The target is a DUF192 domain-containing protein from bacteria: MIIENKTKGTTLTNKCRVANTFFSRLKGLLGSSSLESGHGLLLVNDKSVHTFFMQFAIDIIYIDSELNVIKLYPNMVPSRMSRYVSKTAYILEVPVGTIGHTQTMVGDQLIFIDENF

The starting binder is a nanobody, numbered sequentially along its chain: EVQLVESGGGLVQPGGSLRLSCAASGFTSSNTFMAWFRQAPGKEREGVSGIVLDYGTTYYADSVKGRFTISSDNAKNTVYLQMNSLRPEDTAVYYCARSRVLGLGPLNPLFIDYWGKGTLVTVSS

Here is the predicted structure of the unmutated complex.
């Protein structure tokens, strides 16, 4: 799946996986030493993120149901808990530096594109 | 508040036709994928058809291609499913669904963020 920042005309990830089950999240991040460039993990129906089981830092992007960026955590280190946000519909996890390189800011609108579109 | 209200279900004989409607409210049509899913008794919910509202791009499950047609009236925030040449295996509860992921092939329920309550379609002699 591809996630673009429509407001800035940048690409956040072109190899995004989607997770909505405990096992999908566990498999995606457990034991990994890093996220590869251009990769991402989209959490559906989550309102907060725990980095307790992670072994590396990531960038975290909170997204509402209208695809607006509502909160950012650049360089979220292991053993931290992000804030809950009741309006959150998706949480995007991408490599550290992605928020900065894509110029992503709160209020930006994203677009989600299936690779078969 | 997002609401999806299905209508048009009922009892029909094999070979007959029905038209389902989904009245949508609480969101705009931009960046929106609308879909029909169905669930037969004892089976998992499966994707039937979908439409990208802004572009008009349509998607169909192989089992309904050539028989079902999805369409939209964006001015009325309404999505339609015209079901022709109905078969007993089309018997199910039909659900309207919304996604923000454009081009949901193969109509994956994982990407659905809002569901309607469903409307029953029964195809029987």
């Amino acid at each position: 799946m591809i996630i673009e920042n429509k407001t800035k005309g940048t690409t956040l990830t072109n190899k995004c996986r989607v997770a909505n089950t405990f096992f999908s999240r566990l498999k995606g991040l457990l034991g990994s030493s890093s996220l590869e460039s251009g990769h991402g993990l989209l959490l559906v129906n989550d309102k907060s993120v725990h980095t307790f089981f992670m072994q590396f830092a990531i960038d975290i992007i909170y997204i509402d149901s209208e695809l607006n960026v509502i909160k950012l955590y650049p360089n979220m280190v292991p053993s931290r808990m992000s804030r809950y946000v009741s309006k959150t519909a998706y949480i995007l996890e991408v490599p550290v530096g992605t928020i900065g390189h894509t110029q992503t800011m709160v209020g930006d609108q994203l677009i989600f594109i299936d690779e078969n579109f | 508040e997002v609401q999806l209200v299905e209508s048009g279900g009922g009892l029909v004989q094999p070979g007959g036709s029905l038209r389902l409607s989904c009245a949508a409210s609480g969101f705009t049509s931009s960046n929106t994928f609308m879909a029909w899913f169905r669930q037969a008794p004892g089976k998992e919910r499966e994707g039937v058809s979908g439409i990208v509202l802004d572009y008009g791009t349509t998607y169909y499950a192989d089992s309904v291609k050539g028989r079902f047609t999805i369409s939209s009236d964006n001015a009325k925030n309404t999505v339609y499913l015209q079901m022709n040449s109905l078969r007993p295996e089309d018997t199910a509860v039909y659900y309207c669904a919304r996604s923000r992921v454009l081009g949901l092939g193969p109509l994956n329920p994982l990407f659905i963020d809002y569901w309607g309550k469903g409307t029953l379609v029964t195809v029987s002699s």

Every structure and outcome here is a model's prediction, not a laboratory measurement.

## Candidate 1: Arg98 and Gly103

Q: What happens to binding when the binder carries tyrosine in place of Arg98 and serine in place of Gly103?

A: Predicted binding deteriorates against the parent, the best design so far (here, the starting binder), and no reliable pose emerges. In CDR3, Arg98 makes a salt bridge with target Glu66 and a hydrogen bond to the target's Ser65 backbone, while Gly103 only grazes the target. Tyrosine cannot supply that charge, a plausible cost.

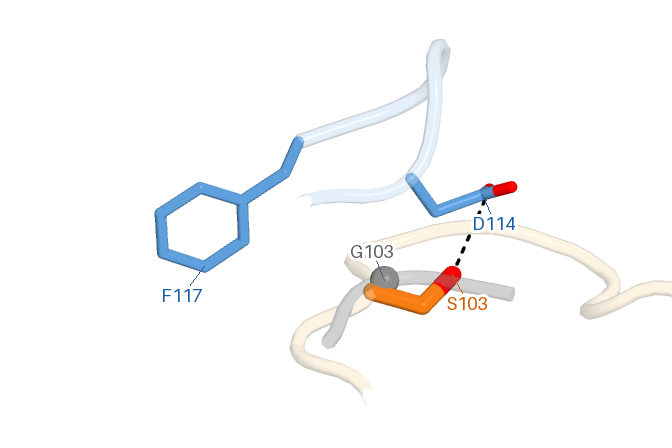
Serine (orange) in place of Gly103 (gray), with target Asp114 and Phe117 (blue). Here and below, any dashes link polar atoms that lie close in one sampled model; the description keeps to bonds found in a majority of the models.

## Candidate 2: Tyr59 and Leu110

Q: Does glutamine in place of Tyr59, with serine in place of Leu110, gain affinity?

A: No, predicted affinity falls, and the pose is uncertain. Tyr59 in CDR2 merely brushes the target, but Leu110 in CDR3 rests on target Val18 and Asn20. Serine may be too small to cover that patch.

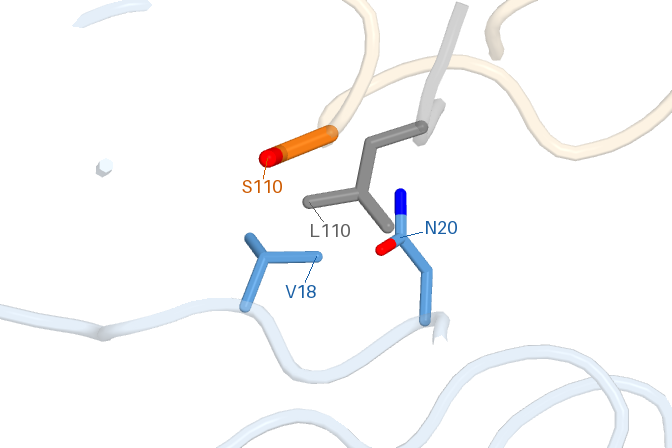
Serine in place of Leu110, with target Val18 and Asn20.

## Candidate 3: Arg100 and Phe111

Q: My budget only covers improvements. Does asparagine in place of Arg100, with isoleucine in place of Phe111, qualify?

A: It doesn't; modelled binding goes down, without a dependable pose. The parent's Arg100 pairs with target Glu66 and contacts Ser65 and Leu67, while its Phe111 leans on target Val18. A charge and an aromatic ring go together, so neither can be singled out.

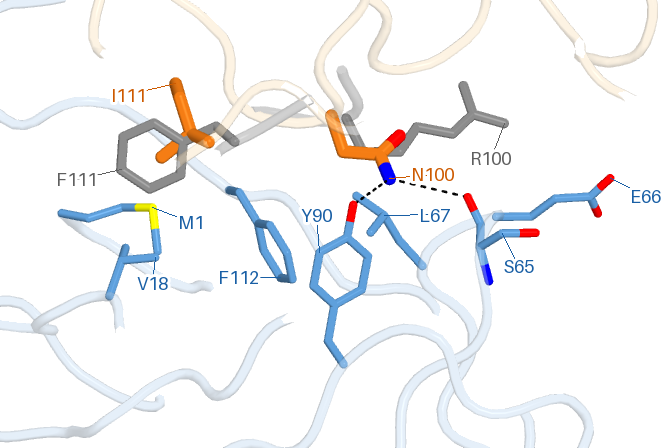
Asparagine in place of Arg100 and isoleucine in place of Phe111, with target Val18, Ser65, Glu66, Leu67 and Tyr90.

## Candidate 4: Asn31 and Asp113

Q: Should tyrosine in place of Asn31, with threonine in place of Asp113, be avoided?

A: Yes, expected binding drops, and the binder cannot be placed confidently. Asn31 in CDR1 skims target Lys6 and Ile111, and the binder's Asp113 hydrogen-bonds to target Tyr90. Tyrosine may crowd the edge, or threonine may make a poorer hydrogen-bond partner.

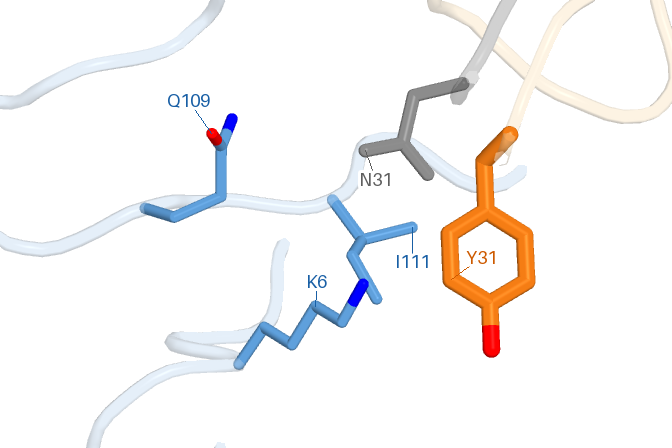
Tyrosine in place of Asn31, with target Lys6, Gln109 and Ile111.

## Candidate 5: Asn31 and Gly103

Q: Briefly: valine in place of Asn31, lysine in place of Gly103, and binding?

A: The pair impairs predicted binding and leaves the pose unresolved. Both original residues make only glancing contact, which explains little. Perhaps the loop needs glycine's flexibility at 103.

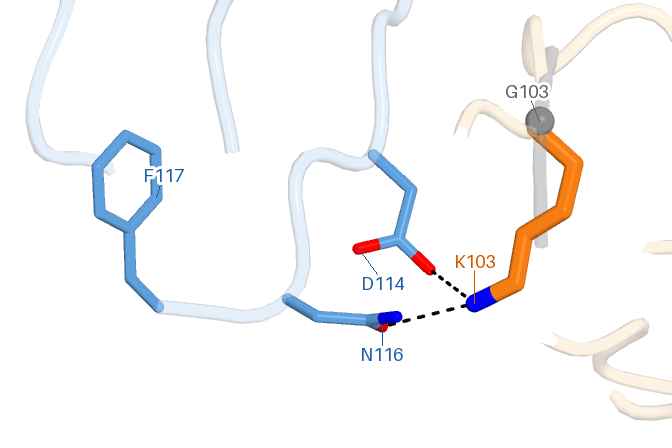
Lysine in place of Gly103, with target Asp114, Asn116 and Phe117.

## Candidate 6: Asn31 and Arg98

Q: What happens to binding with tyrosine in place of Asn31 and glutamate in place of Arg98?

A: It probably deteriorates, and no trustworthy pose appears. Glutamate would turn the attraction to target Glu66 into repulsion. However, the tyrosine also features in unsuccessful candidate 4 and may share the blame.

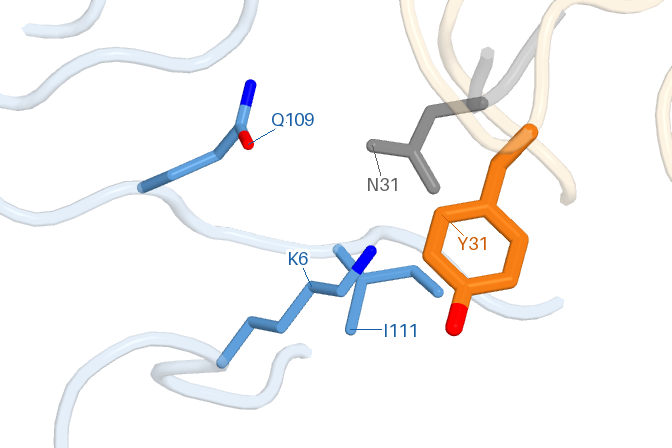
Tyrosine in place of Asn31, laid onto the parent's pose, with target Lys6, Gln109 and Ile111.

## Candidate 7: Arg98 and Leu104

Q: Is tyrosine in place of Arg98, with isoleucine in place of Leu104, a gain for affinity?

A: No, it reduces computed affinity, again with an uncertain pose. Leu104 hardly reaches target Asp114. Every replacement of Arg98 accompanies a decline, suggesting its salt bridge matters, though none is tested alone.

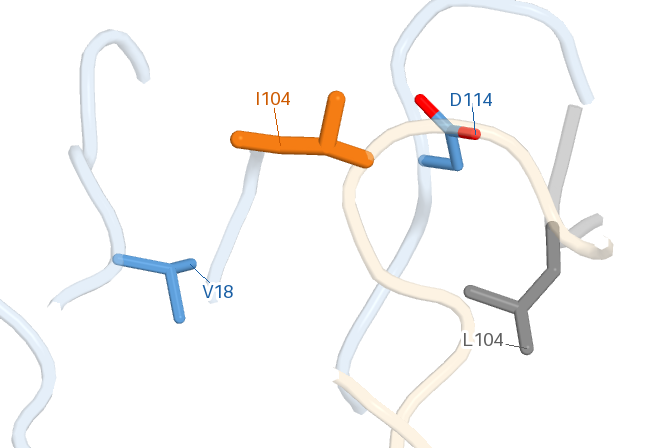
Isoleucine in place of Leu104, laid onto the parent's pose, with target Val18 and Asp114.

## Candidate 8: Tyr59 and Gly105

Q: If I can only afford better binders, does methionine in place of Tyr59, with alanine in place of Gly105, qualify?

A: It doesn't; predicted binding goes down, with no convincing pose. Tyr59 is peripheral, whereas Gly105 hydrogen-bonds through its backbone to target Asp114. Even an added methyl group might disturb that geometry.

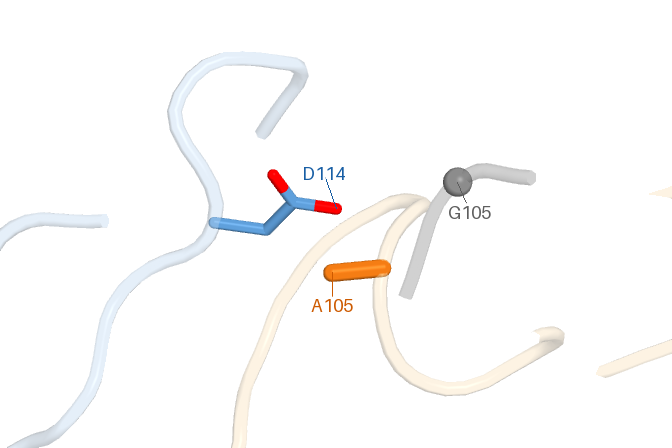
Alanine in place of Gly105, laid onto the parent's pose, with target Asp114.

## Candidate 9: Leu110 and Asp113

Q: Should threonine in place of Leu110, with glutamate in place of Asp113, be avoided?

A: Not necessarily; the pair is predicted to be about neutral. Thr110 gives up target Val18 but reaches Val44 and hydrogen-bonds to Asn20. The longer Glu113 keeps the bond to target Tyr90 and also touches Ser65. Elsewhere, new hydrogen bonds appear while the binder's Arg100 and Val101 lose contacts, so gains and losses may cancel. The starting binder remains the parent.

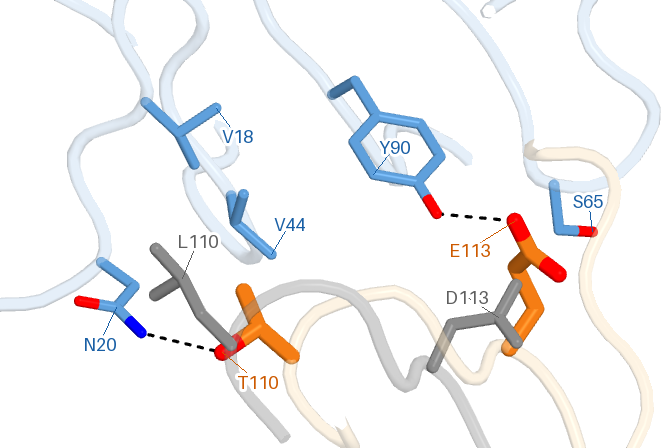
Threonine in place of Leu110 and glutamate in place of Asp113, with target Val18, Asn20, Val44, Ser65 and Tyr90.

## Candidate 10: Tyr55 and Leu110

Q: In short, how do arginine in place of Tyr55 and phenylalanine in place of Leu110 affect binding?

A: They improve it in the model, making this the new parent. The larger Phe110 keeps target Val18 and Asn20 and adds Val44. In CDR2, Arg55 lacks tyrosine's steady contact with target Phe117, but the binder's Leu104 now lies against that residue and forms a backbone hydrogen bond with target Asp114. These gains may outweigh a few losses nearby.

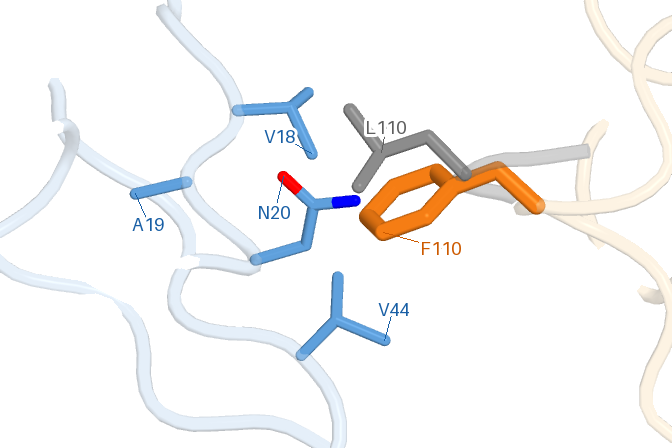
Phenylalanine in place of Leu110, with target Val18, Asn20 and Val44.

## Candidate 11: Phe110 and Tyr114

Q: What happens to binding with isoleucine in place of Phe110 and arginine in place of Tyr114?

A: Predicted binding improves greatly, and both replacements carry forward. The contacts don't explain it: Ile110 retains only target Asn20, and Arg114 has no steady partner where tyrosine grazed target Ser65. A positive charge might suit the neighborhood of target Glu66, but that is conjecture.

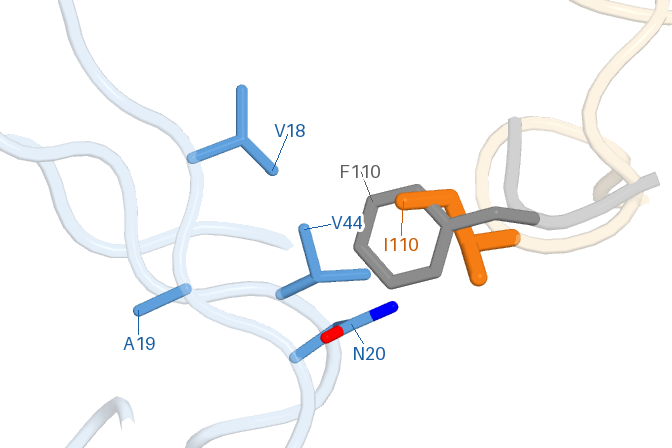
Isoleucine in place of Phe110, with target Val18, Asn20 and Val44.

## Candidate 12: Arg100 and Pro106

Q: Does asparagine in place of Arg100, with glycine in place of Pro106, gain affinity?

A: Yes, modelled affinity improves, and this becomes the parent. Asn100 gives up the salt bridge with target Glu66 but stays against Leu67, and its amide suits the polar surroundings, where it hydrogen-bonds to target Tyr90 and the Ser65 backbone. Gly106 loses proline's faint touch on target Asp114, but may let the loop relax, as the binder's Val101 and Leu102 regain packing. Asparagine also appears in unsuccessful candidate 3, so its value may depend on its neighbors.

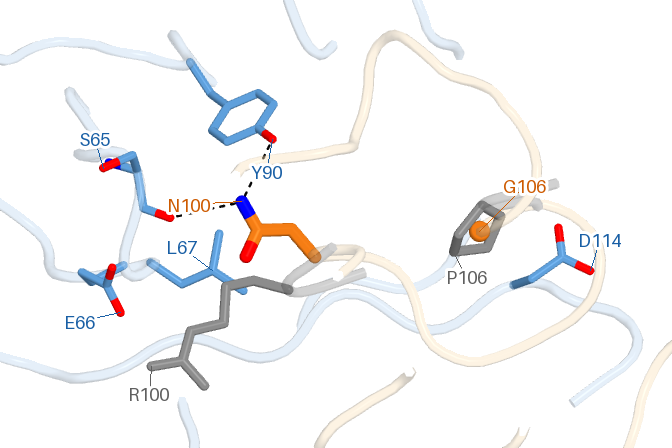
Asparagine in place of Arg100 and glycine in place of Pro106, with target Ser65, Glu66, Leu67, Tyr90 and Asp114.

## Candidate 13: Asn100 and Leu102

Q: I can only fund gains in binding. Does lysine in place of Asn100, with isoleucine in place of Leu102, qualify?

A: It doesn't; expected binding goes down, so the parent stays. Lys100 restores the salt bridge with target Glu66 but loses the hydrogen bond to Tyr90. Ile102, branched nearer the backbone, keeps leucine's backbone bonds to target Phe112 and Asp114 but no longer nestles against Ile111 and Phe117.

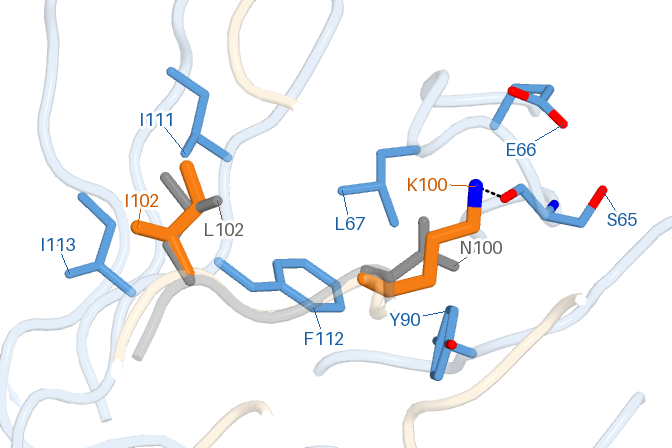
Lysine in place of Asn100 and isoleucine in place of Leu102, with target Glu66, Tyr90, Ile111 and Phe112.

## Candidate 14: Leu104 and Ile110

Q: Should isoleucine in place of Leu104, with proline in place of Ile110, be avoided?

A: Yes, predicted binding drops sharply. The parent's Ile110 now touches target Asn20 and Val44, while proline keeps only Val44 and may distort the loop. Ile104 actually gains contacts with target Asp114 and Glu115, so contacts alone don't explain so large a fall.

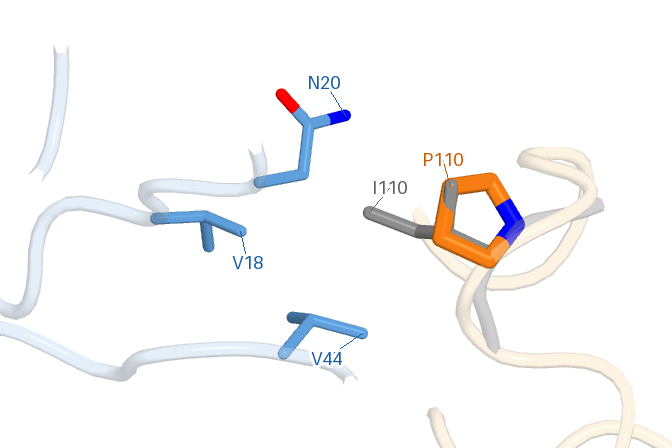
Proline in place of Ile110, with target Val18, Asn20 and Val44.

## Candidate 15: Arg55 and Leu102

Q: Briefly: asparagine in place of Arg55, isoleucine in place of Leu102, and binding?

A: Essentially no predicted effect, so the parent stays. Arg55 rests on target Phe117 in this parent, and the shorter asparagine loses that contact. Ile102 again sheds its packing but keeps its backbone bonds. Tolerance of it here hints that lysine is the costlier replacement in candidate 13.

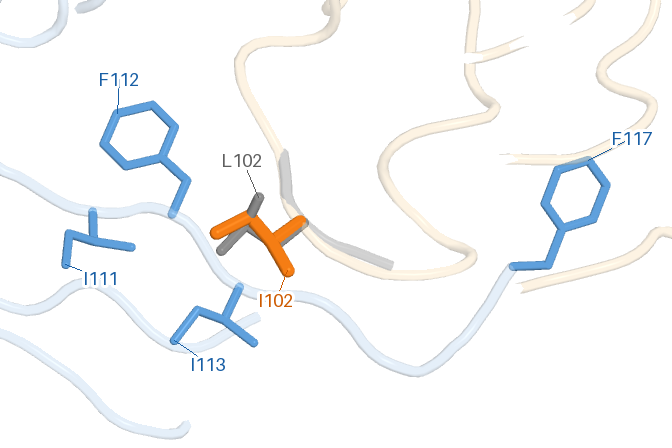
Isoleucine in place of Leu102, with target Ile111, Phe112, Ile113 and Phe117.

## What the target wants

The best design is candidate 12, with Arg55, Asn100, Gly106, Ile110 and Arg114. It has a confident modelled interface and is predicted to bind far better than the start: EVQLVESGGGLVQPGGSLRLSCAASGFTSSNTFMAWFRQAPGKEREGVSGIVLDRGTTYYADSVKGRFTISSDNAKNTVYLQMNSLRPEDTAVYYCARSNVLGLGGLNPIFIDRWGKGTLVTVSS

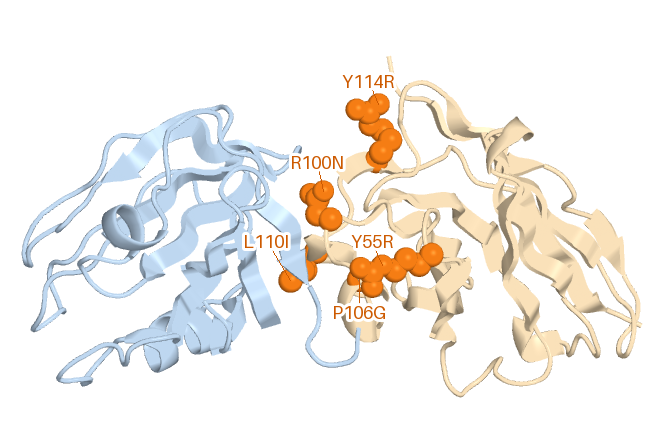
The final complex, with the target pale blue, the binder pale orange and the changed side chains as orange spheres.

The predictions favor an interface carried by CDR3. They favor a positive Arg98 facing target Glu66, and a neutral hydrogen-bonding Asn100 by target Ser65 and Tyr90, alongside a flexible Gly106. The binder's hydrophobic Val101 and Leu102 cover the target's Ile111 and Phe112 strand, with Leu102 also pairing backbone to backbone. Nonpolar Ile110 and aromatic Phe111 cover target Val44 and Val18, while Val52 and Arg55 in CDR2 meet target Phe117. Isoleucine at 110 paired with arginine at 114 brings the largest predicted gain.

The predictions disfavor designs that remove Arg98's charge, enlarge Gly103 or Gly105, replace Asn31 or Tyr59, or carry lysine at 100, isoleucine at 104, or serine or proline at 110. Because the replacements all come in pairs, each of these warnings remains an inference.